Scientist: The target is bacterial small ribosomal subunit protein bS20: MPNTRQAKKRMRRDAKRRLRNRYHLSRMRTYIKNFRRMIENGEIDKAKEYINEVISVIYHTAAKGVIHKNEAARRASRVYKLLNKALQQQQAQA

The starting nanobody, numbered sequentially along its chain, is: EVQLVESGGGLVQPGGSLRLSCAASGFTFSLAIMYWVRQAPGKGLEWVSEIDSEGDFIKYADSVEGRFTISRDNAKNTLYLQMNSLRPEDTAVYYCAKFNGKIFPNYLGSLSRGQGTLVTVSS

Here is the predicted structure of the unmutated complex.
Amino acid sequence: MPNTRQAKKRMRRDAKRRLRNRYHLSRMRTYIKNFRRMIENGEIDKAKEYINEVISVIYHTAAKGVIHKNEAARRASRVYKLLNKALQQQQAQA
Amino acid sequence: EVQLVESGGGLVQPGGSLRLSCAASGFTFSLAIMYWVRQAPGKGLEWVSEIDSEGDFIKYADSVEGRFTISRDNAKNTLYLQMNSLRPEDTAVYYCAKFNGKIFPNYLGSLSRGQGTLVTVSS
């Protein structure tokens, strides 16, 4: 029975970690989704301000150890690339 | 420029309640994640609570969960912290905060704060 006590401690720690990870992942995904929706709806001025909050959430998620720093960099790059593409399309239509 | 002005602090007996307010200007409040942080005498900054722009993601420090409630009114550019069942260990300067655009390994270092409002919980 010596492993049962350690196994129960590990189970409770892992459950707490999974709940914490789900919070951060869900928030990050929601912020990225909202940003894309702003771009799709033509709300480019709003998106230009909102991107700061998106980048913050991505890197906060990595700082908590929920995603790897390489994934955070990749997601941040994709978010900036999407904004830049939308700005180019906005200028071309002017 | 970003301005965050906290108010509502004071002296209260243990078990009492206070409601803190934070008036925000100089940025689009309705898009920002907002935070409450506190600093007890002689201690470092402690994260207390956070709320996303729409109020869909709210989180509390374990030490205050069930007693404190964060809320926001985006029409008034105001952040609130309702503090109930106050304890002497809640004594601190309370700060309203937002992300300052700079990424640091210590996330609290990435937040801009107001001047704070003092809460003293004492008999």

Colleague: All structures and binding effects here are model predictions, so experiments might show something different.

Scientist: The first trial is D52V. Is it better, worse or tied with the start?

Colleague: Worse, by prediction. Binder Asp52 in CDR2 rests against target Tyr31, and with valine there is no reliable bound arrangement. A branched, nonpolar side chain may suit that spot less than a small polar one. The start remains our reference, the best design so far.

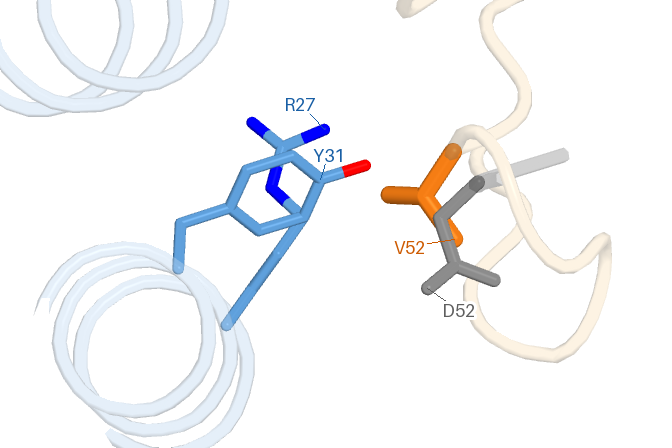
Binder edit D52V, with the old side chain gray, the new one orange, and target Arg27 and Tyr31 blue. These views use one predicted model apiece and draw its polar contacts as dashes; only those that persist from model to model count as bonds in the text.

Scientist: Is binding impaired by N100S/I103F/Y107F?

Colleague: No, predicted binding is enhanced, and this becomes the reference. In CDR3, position 100 has no steady contact either way, 103 still meets target Tyr59, and 107 still meets target His60. Binder Ser53 gains a side-chain hydrogen bond to target Tyr31. Phenylalanines may fit well against the target's rings, but no edit can be credited alone.

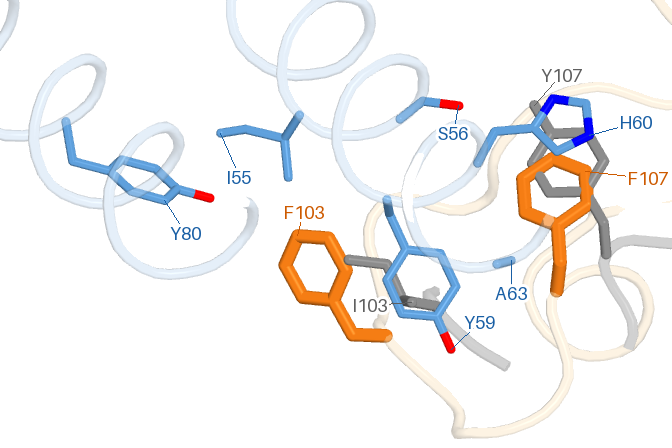
Binder edits I103F/Y107F, with target Ile55, Ser56, Tyr59 and His60.

Scientist: Is A32Y/F107N an improvement or a regression?

Colleague: A large predicted regression, with no dependable complex. Binder Ala32 only grazes target Glu53, so tyrosine may lack room there. Asparagine at 107 also removes the ring that lies against target His60. Either could be responsible.

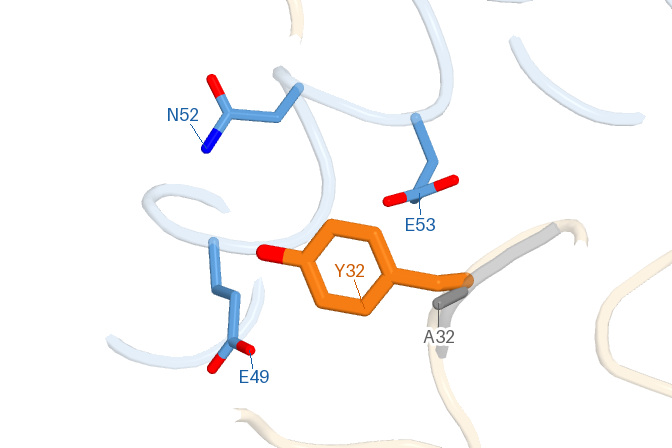
Binder edit A32Y laid onto the reference pose, with target Glu49, Asn52 and Glu53.

Scientist: Does I33L/Y35F/S53L push affinity up or down?

Colleague: Far down in the prediction, and the docking becomes uncertain. In the reference, binder Ile33 contacts target Tyr31 and Val57, while its backbone hydrogen-bonds to target Glu53. Binder Tyr35 brushes target Ser56 and His60, and binder Ser53 hydrogen-bonds to target Tyr31. Reshaping the isoleucine while removing both hydroxyls may spoil a close fit.

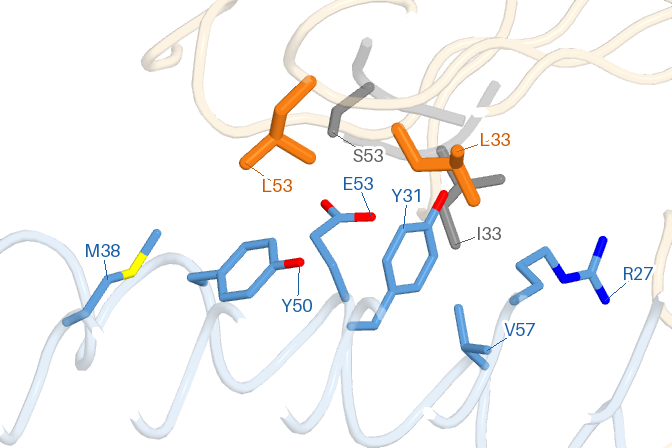
Binder edits I33L/S53L, with target Tyr31, Tyr50, Glu53 and Val57.

Scientist: Would F27Y/E50T/D52K compromise the binder's hold?

Colleague: Yes, the predicted hold is far weaker, with no clear placement. Binder Phe27 hardly reaches target Glu49, but binder Glu50 forms a salt bridge with target Arg27 and a hydrogen bond with target Tyr23. Threonine removes that charge, and lysine replaces the aspartate beside target Tyr31. Making this patch more positive plausibly repels the arginine.

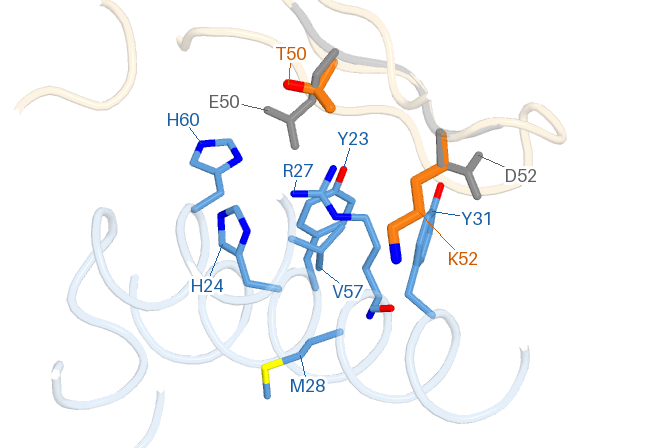
Binder edits E50T/D52K laid onto the reference pose, with target Tyr23, Arg27 and Tyr31.

Scientist: Does D52L/I58F/F107T leave affinity intact?

Colleague: No, computed affinity drops sharply, and no convincing complex forms. The edits replace binder Asp52 against target Tyr31, enlarge binder Ile58 at the edge of target Tyr23, and remove the ring facing target His60. This echoes earlier losses involving 52 and 107, though the causes are entangled.

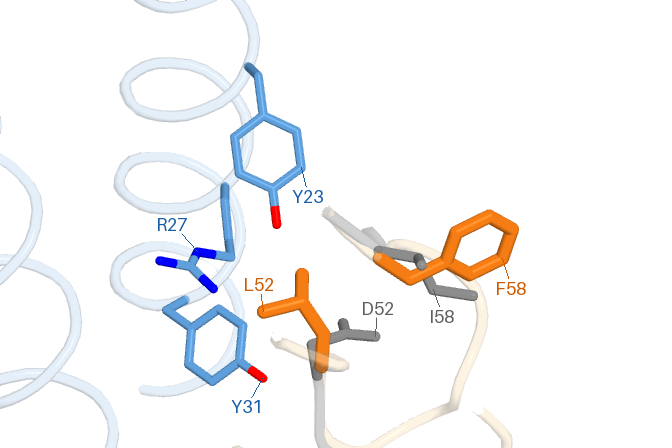
Binder edits D52L/I58F laid onto the reference pose, with target Tyr23, Arg27 and Tyr31.

Scientist: How would you tag F27M/F99P: better, worse or tie?

Colleague: Far worse in the model, with the binding geometry unresolved. Binder Phe27 is marginal at target Glu49, whereas binder Phe99 lies against target Asn52 and Ser56. Proline removes that broad face and constrains the backbone, which could distort CDR3.

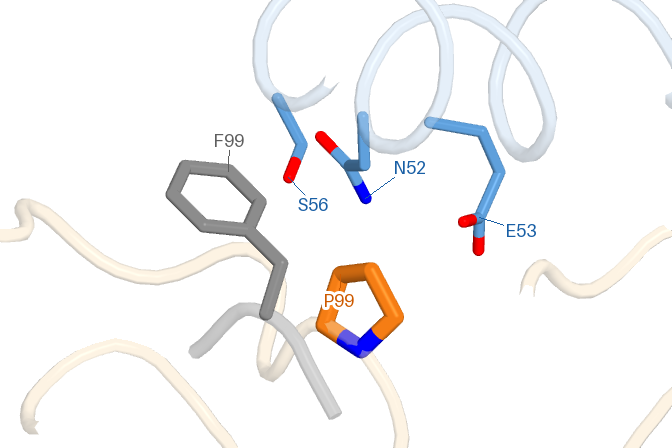
Binder edit F99P, with target Asn52, Glu53 and Ser56.

Scientist: Does I58V impair binding?

Colleague: Yes, predicted binding is impaired. Either side chain only skims target Tyr23, yet binder Ser53 loses its side-chain hydrogen bond to target Tyr31, and binder Asp62 loses its salt bridge with target Lys16. Isoleucine may therefore help position other binder residues.

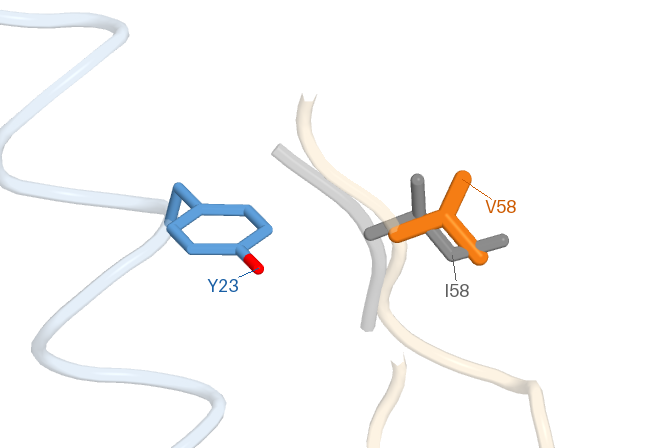
Binder edit I58V, with target Tyr23.

Scientist: Is F99L/N106M an improvement or a regression against the reference?

Colleague: A large regression in predicted binding, leaving no trustworthy pose. Binder Asn106 has no steady target partner, while binder Phe99 covers target Asn52 and Ser56. Leucine may cover that stretch of helix less well than a flat ring, though the methionine could also hurt.

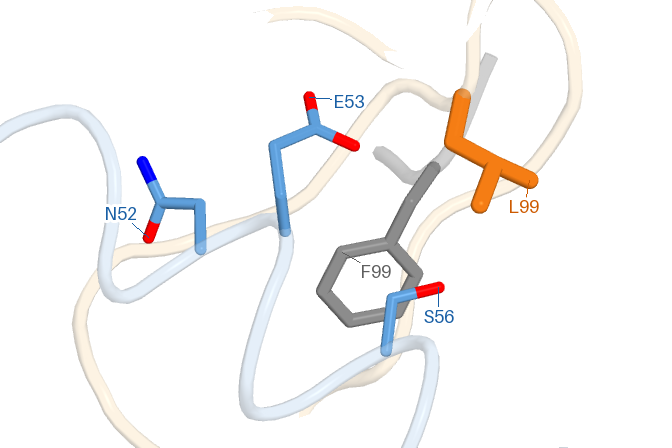
Binder edit F99L, with target Asn52, Glu53 and Ser56.

Scientist: Which way does I58R/P105L move affinity?

Colleague: Down, the model suggests. Binder position 58 loses its faint touch on target Tyr23, and 105 makes no steady contact either way. Binder Tyr35 gains a hydrogen bond to target Ser56, and binder Phe99 reaches target Ile55. However, binder Leu31 leaves target Tyr50, and target Tyr31 loses both its packing with binder Asp52 and its backbone hydrogen bond from binder Ser53. The gains apparently fail to compensate.

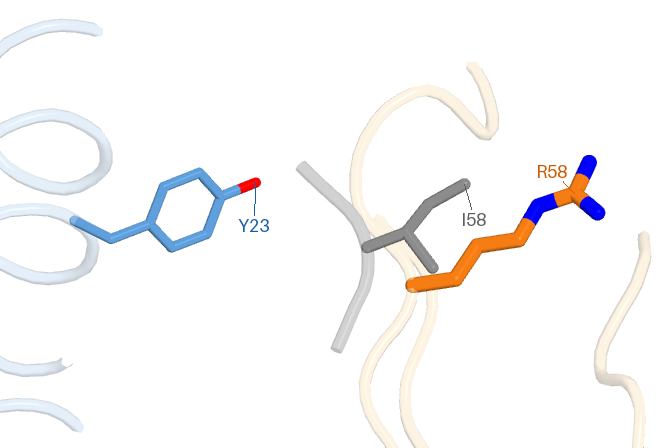
Binder edit I58R, with target Tyr23.

Scientist: Would F57E loosen the hold on the target?

Colleague: Yes, it is expected to loosen greatly, with no settled complex. Binder Phe57 spreads across target Tyr23, Ser26, Arg27 and Thr30. Glutamate might seem a natural partner for the arginine, but this single edit suggests that the patch needs a broad nonpolar face more than another charge.

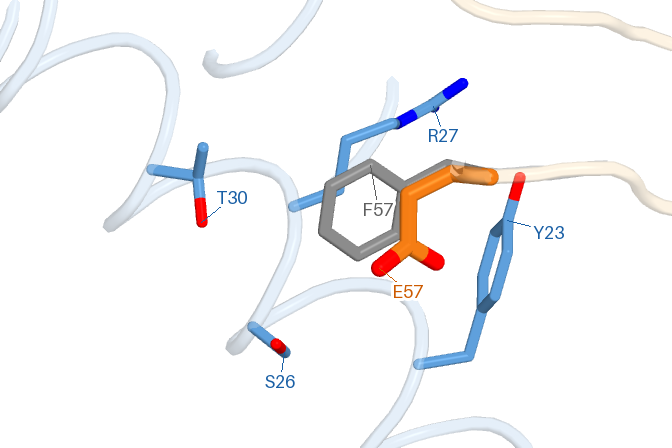
Binder edit F57E laid onto the reference pose, with target Tyr23, Ser26, Arg27 and Thr30.

Scientist: Is affinity intact after S53W?

Colleague: No, predicted affinity falls steeply, and the binder cannot be placed reliably. Binder Ser53 hydrogen-bonds to target Tyr31 through both backbone and side chain. Tryptophan removes the hydroxyl and is probably too bulky for such a close approach.

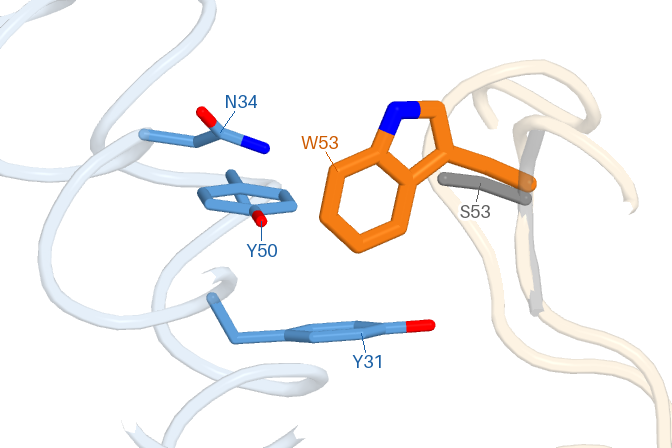
Binder edit S53W, with target Tyr31, Asn34 and Tyr50.

Scientist: Better, worse or tie for S110Y?

Colleague: Far worse, as computed, with no credible docking. Binder Ser110 has no steady target contact in the reference, so the contacts don't explain this. A large ring might disturb the shape of CDR3.

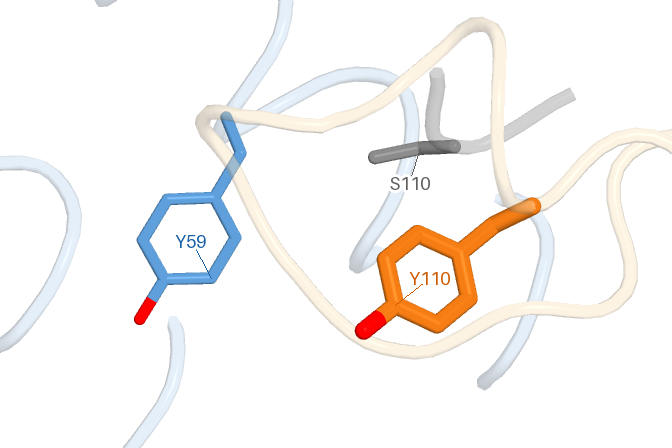
Binder edit S110Y, with target Tyr59.

Scientist: Is binding impaired by L31T/I58V/F99L?

Colleague: Yes, severely in the prediction, and the pose is uncertain. Binder Leu31 nestles against target Lys46, Glu49 and Tyr50, which the shorter, polar threonine may cover poorly. However, I58V near target Tyr23 is already unfavorable alone, and F99L again removes the ring over target Asn52 and Ser56.

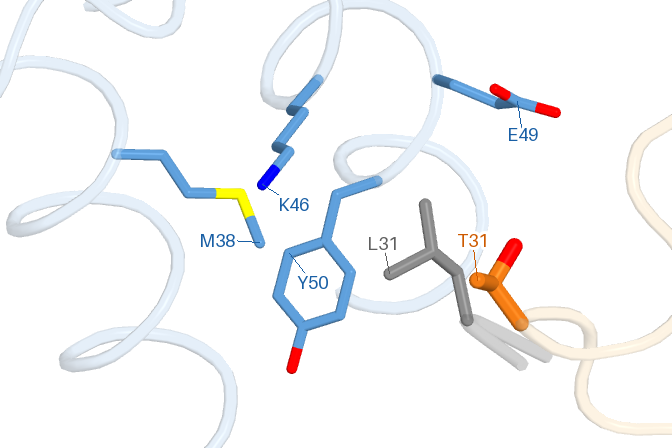
Binder edit L31T, with target Met38, Lys46, Glu49 and Tyr50.

Scientist: Does E50Q/K59I/F104I count as an improvement or a regression?

Colleague: A large modelled regression, without a well-defined complex. Glutamine resembles binder Glu50 in size but cannot keep its salt bridge to target Arg27. Binder Glu50 and Lys59 both engage target Tyr23, while binder Phe104 has no steady partner. The lost charge is a plausible cause, but it is not isolated.

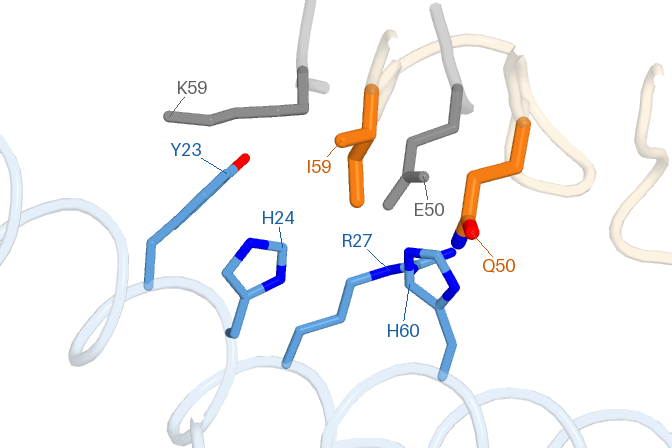
Binder edits E50Q/K59I, with target Tyr23, His24, Arg27 and His60.

Scientist: In your view, does D56N/F99W push affinity up or down?

Colleague: Up, by prediction, making this the new reference. Binder position 56 has no steady contact before or after. Binder Trp99 lies against target Asn52 and Ser56 just as phenylalanine does, and its larger ring may cover them more fully. Removing the charge at 56 could also contribute.

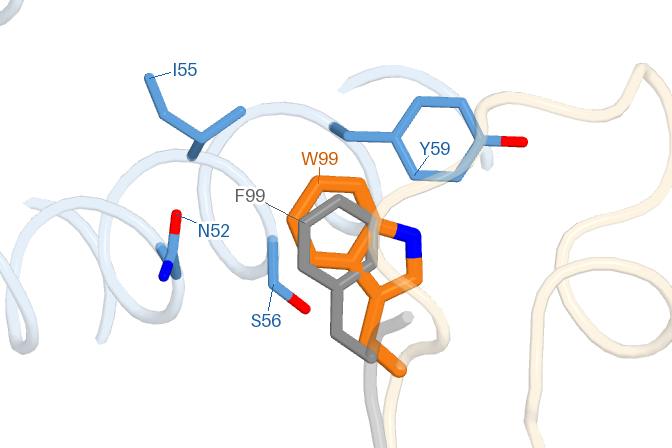
Binder edit F99W, with target Asn52, Ile55, Ser56 and Tyr59.

Scientist: Would G109A compromise the hold?

Colleague: Unlikely; the predicted hold tightens greatly, and the edit joins the reference. Neither glycine nor alanine here steadily contacts the target, so the effect seems indirect. Alanine restricts backbone freedom and may steady CDR3 in a shape suited to binding. In this variant, binder Trp99 meets target Ser56 and Tyr59, and binder Phe103 and Phe107 also lie against that tyrosine.

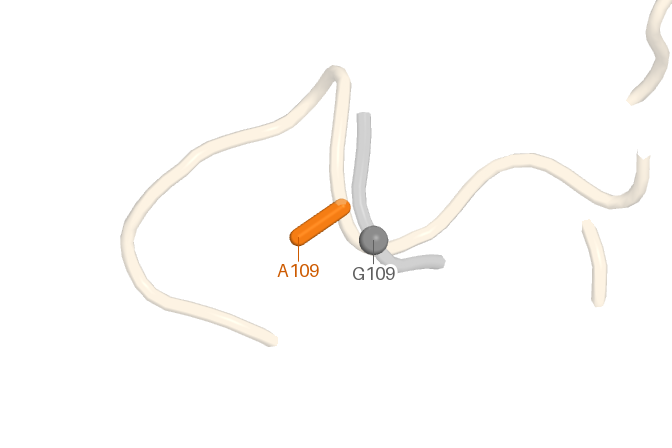
Binder edit G109A, with no target residue close enough to be drawn.

Scientist: Does S53D/F107L leave affinity intact?

Colleague: No, modelled affinity drops a long way. Binder Asp53 keeps serine's hydrogen bonds to target Tyr31. Binder Leu107 still touches target His60 but loses the ring's contact with target Tyr59, and binder Glu50 no longer rests against target Tyr23. Reduced packing may explain the drop, though the new charge could matter too.

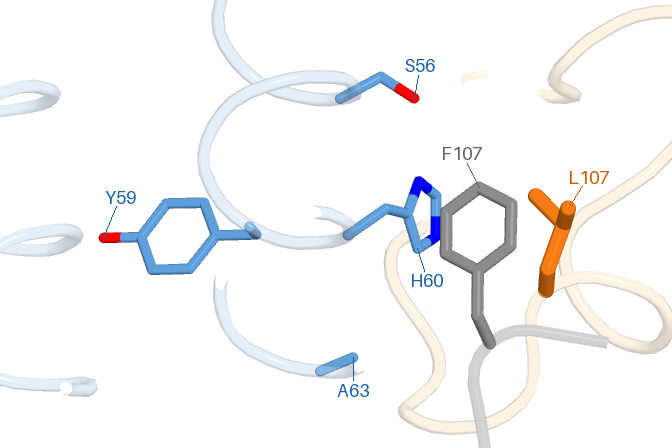
Binder edit F107L, with target Ser56, Tyr59, His60 and Ala63.

Scientist: What tag does W99F/F103I/F107Y get: better, worse or tie?

Colleague: Worse in the prediction, so the reference stands. With these starting residues restored, binder position 99 keeps target Ser56 but trades Tyr59 for Asn52. Binder 103 loses target Ile55, and binder 107 loses target Tyr59. Binder Thr28 gains a backbone hydrogen bond to target Glu49, while binder Glu50 loses its packing against target Tyr23. The reference's rings seem to enclose target Tyr59 better as a group.

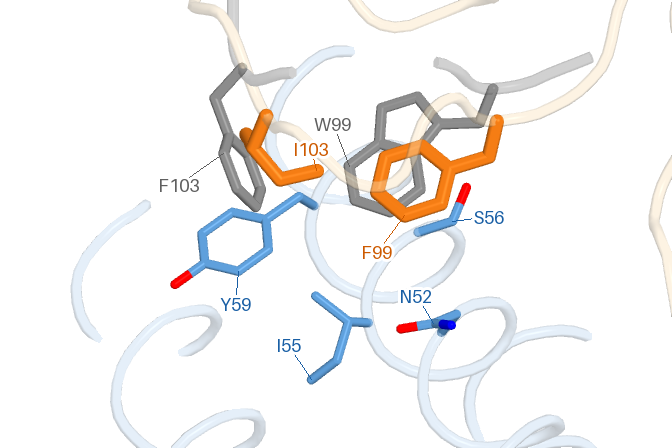
Binder edits W99F/F103I, with target Asn52, Ile55, Ser56 and Tyr59.

Scientist: Which design is best overall?

Colleague: The one carrying D56N/F99W/N100S/I103F/Y107F/G109A, which has a confidently modelled interface and is predicted to bind far better than the start: EVQLVESGGGLVQPGGSLRLSCAASGFTFSLAIMYWVRQAPGKGLEWVSEIDSEGNFIKYADSVEGRFTISRDNAKNTLYLQMNSLRPEDTAVYYCAKWSGKFFPNFLASLSRGQGTLVTVSS

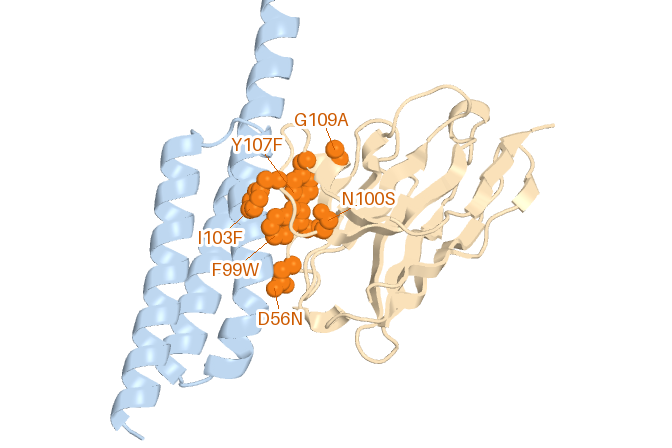
The final complex, with the target pale blue, the binder pale orange and side chains that differ from the start as orange spheres.

Scientist: What does this target want from a binder?

Colleague: The predictions favor aromatic faces along its helices, together with well-placed polar groups. On one side, that means binder Phe57 across target Tyr23, Ser26, Arg27 and Thr30, acidic binder Glu50 opposite target Arg27, and small polar binder Asp52 and Ser53 beside target Tyr31. In CDR1, binder Thr28 hydrogen-bonds to target Glu49, while the binder's Leu31 and Ile33 supply aliphatic packing.

In CDR3, they favor binder Trp99, Phe103 and Phe107 around target Ile55, Ser56, Tyr59 and His60. Binder Ala109 and Ile58 also matter despite little or no direct contact.

Single edits argue against valine at binder positions 52 and 58, glutamate at 57, and bulky rings at 53 and 110. Combined edits suggest, less firmly, that the binder should also avoid losing the charge at 50 or the rings at 99 and 107.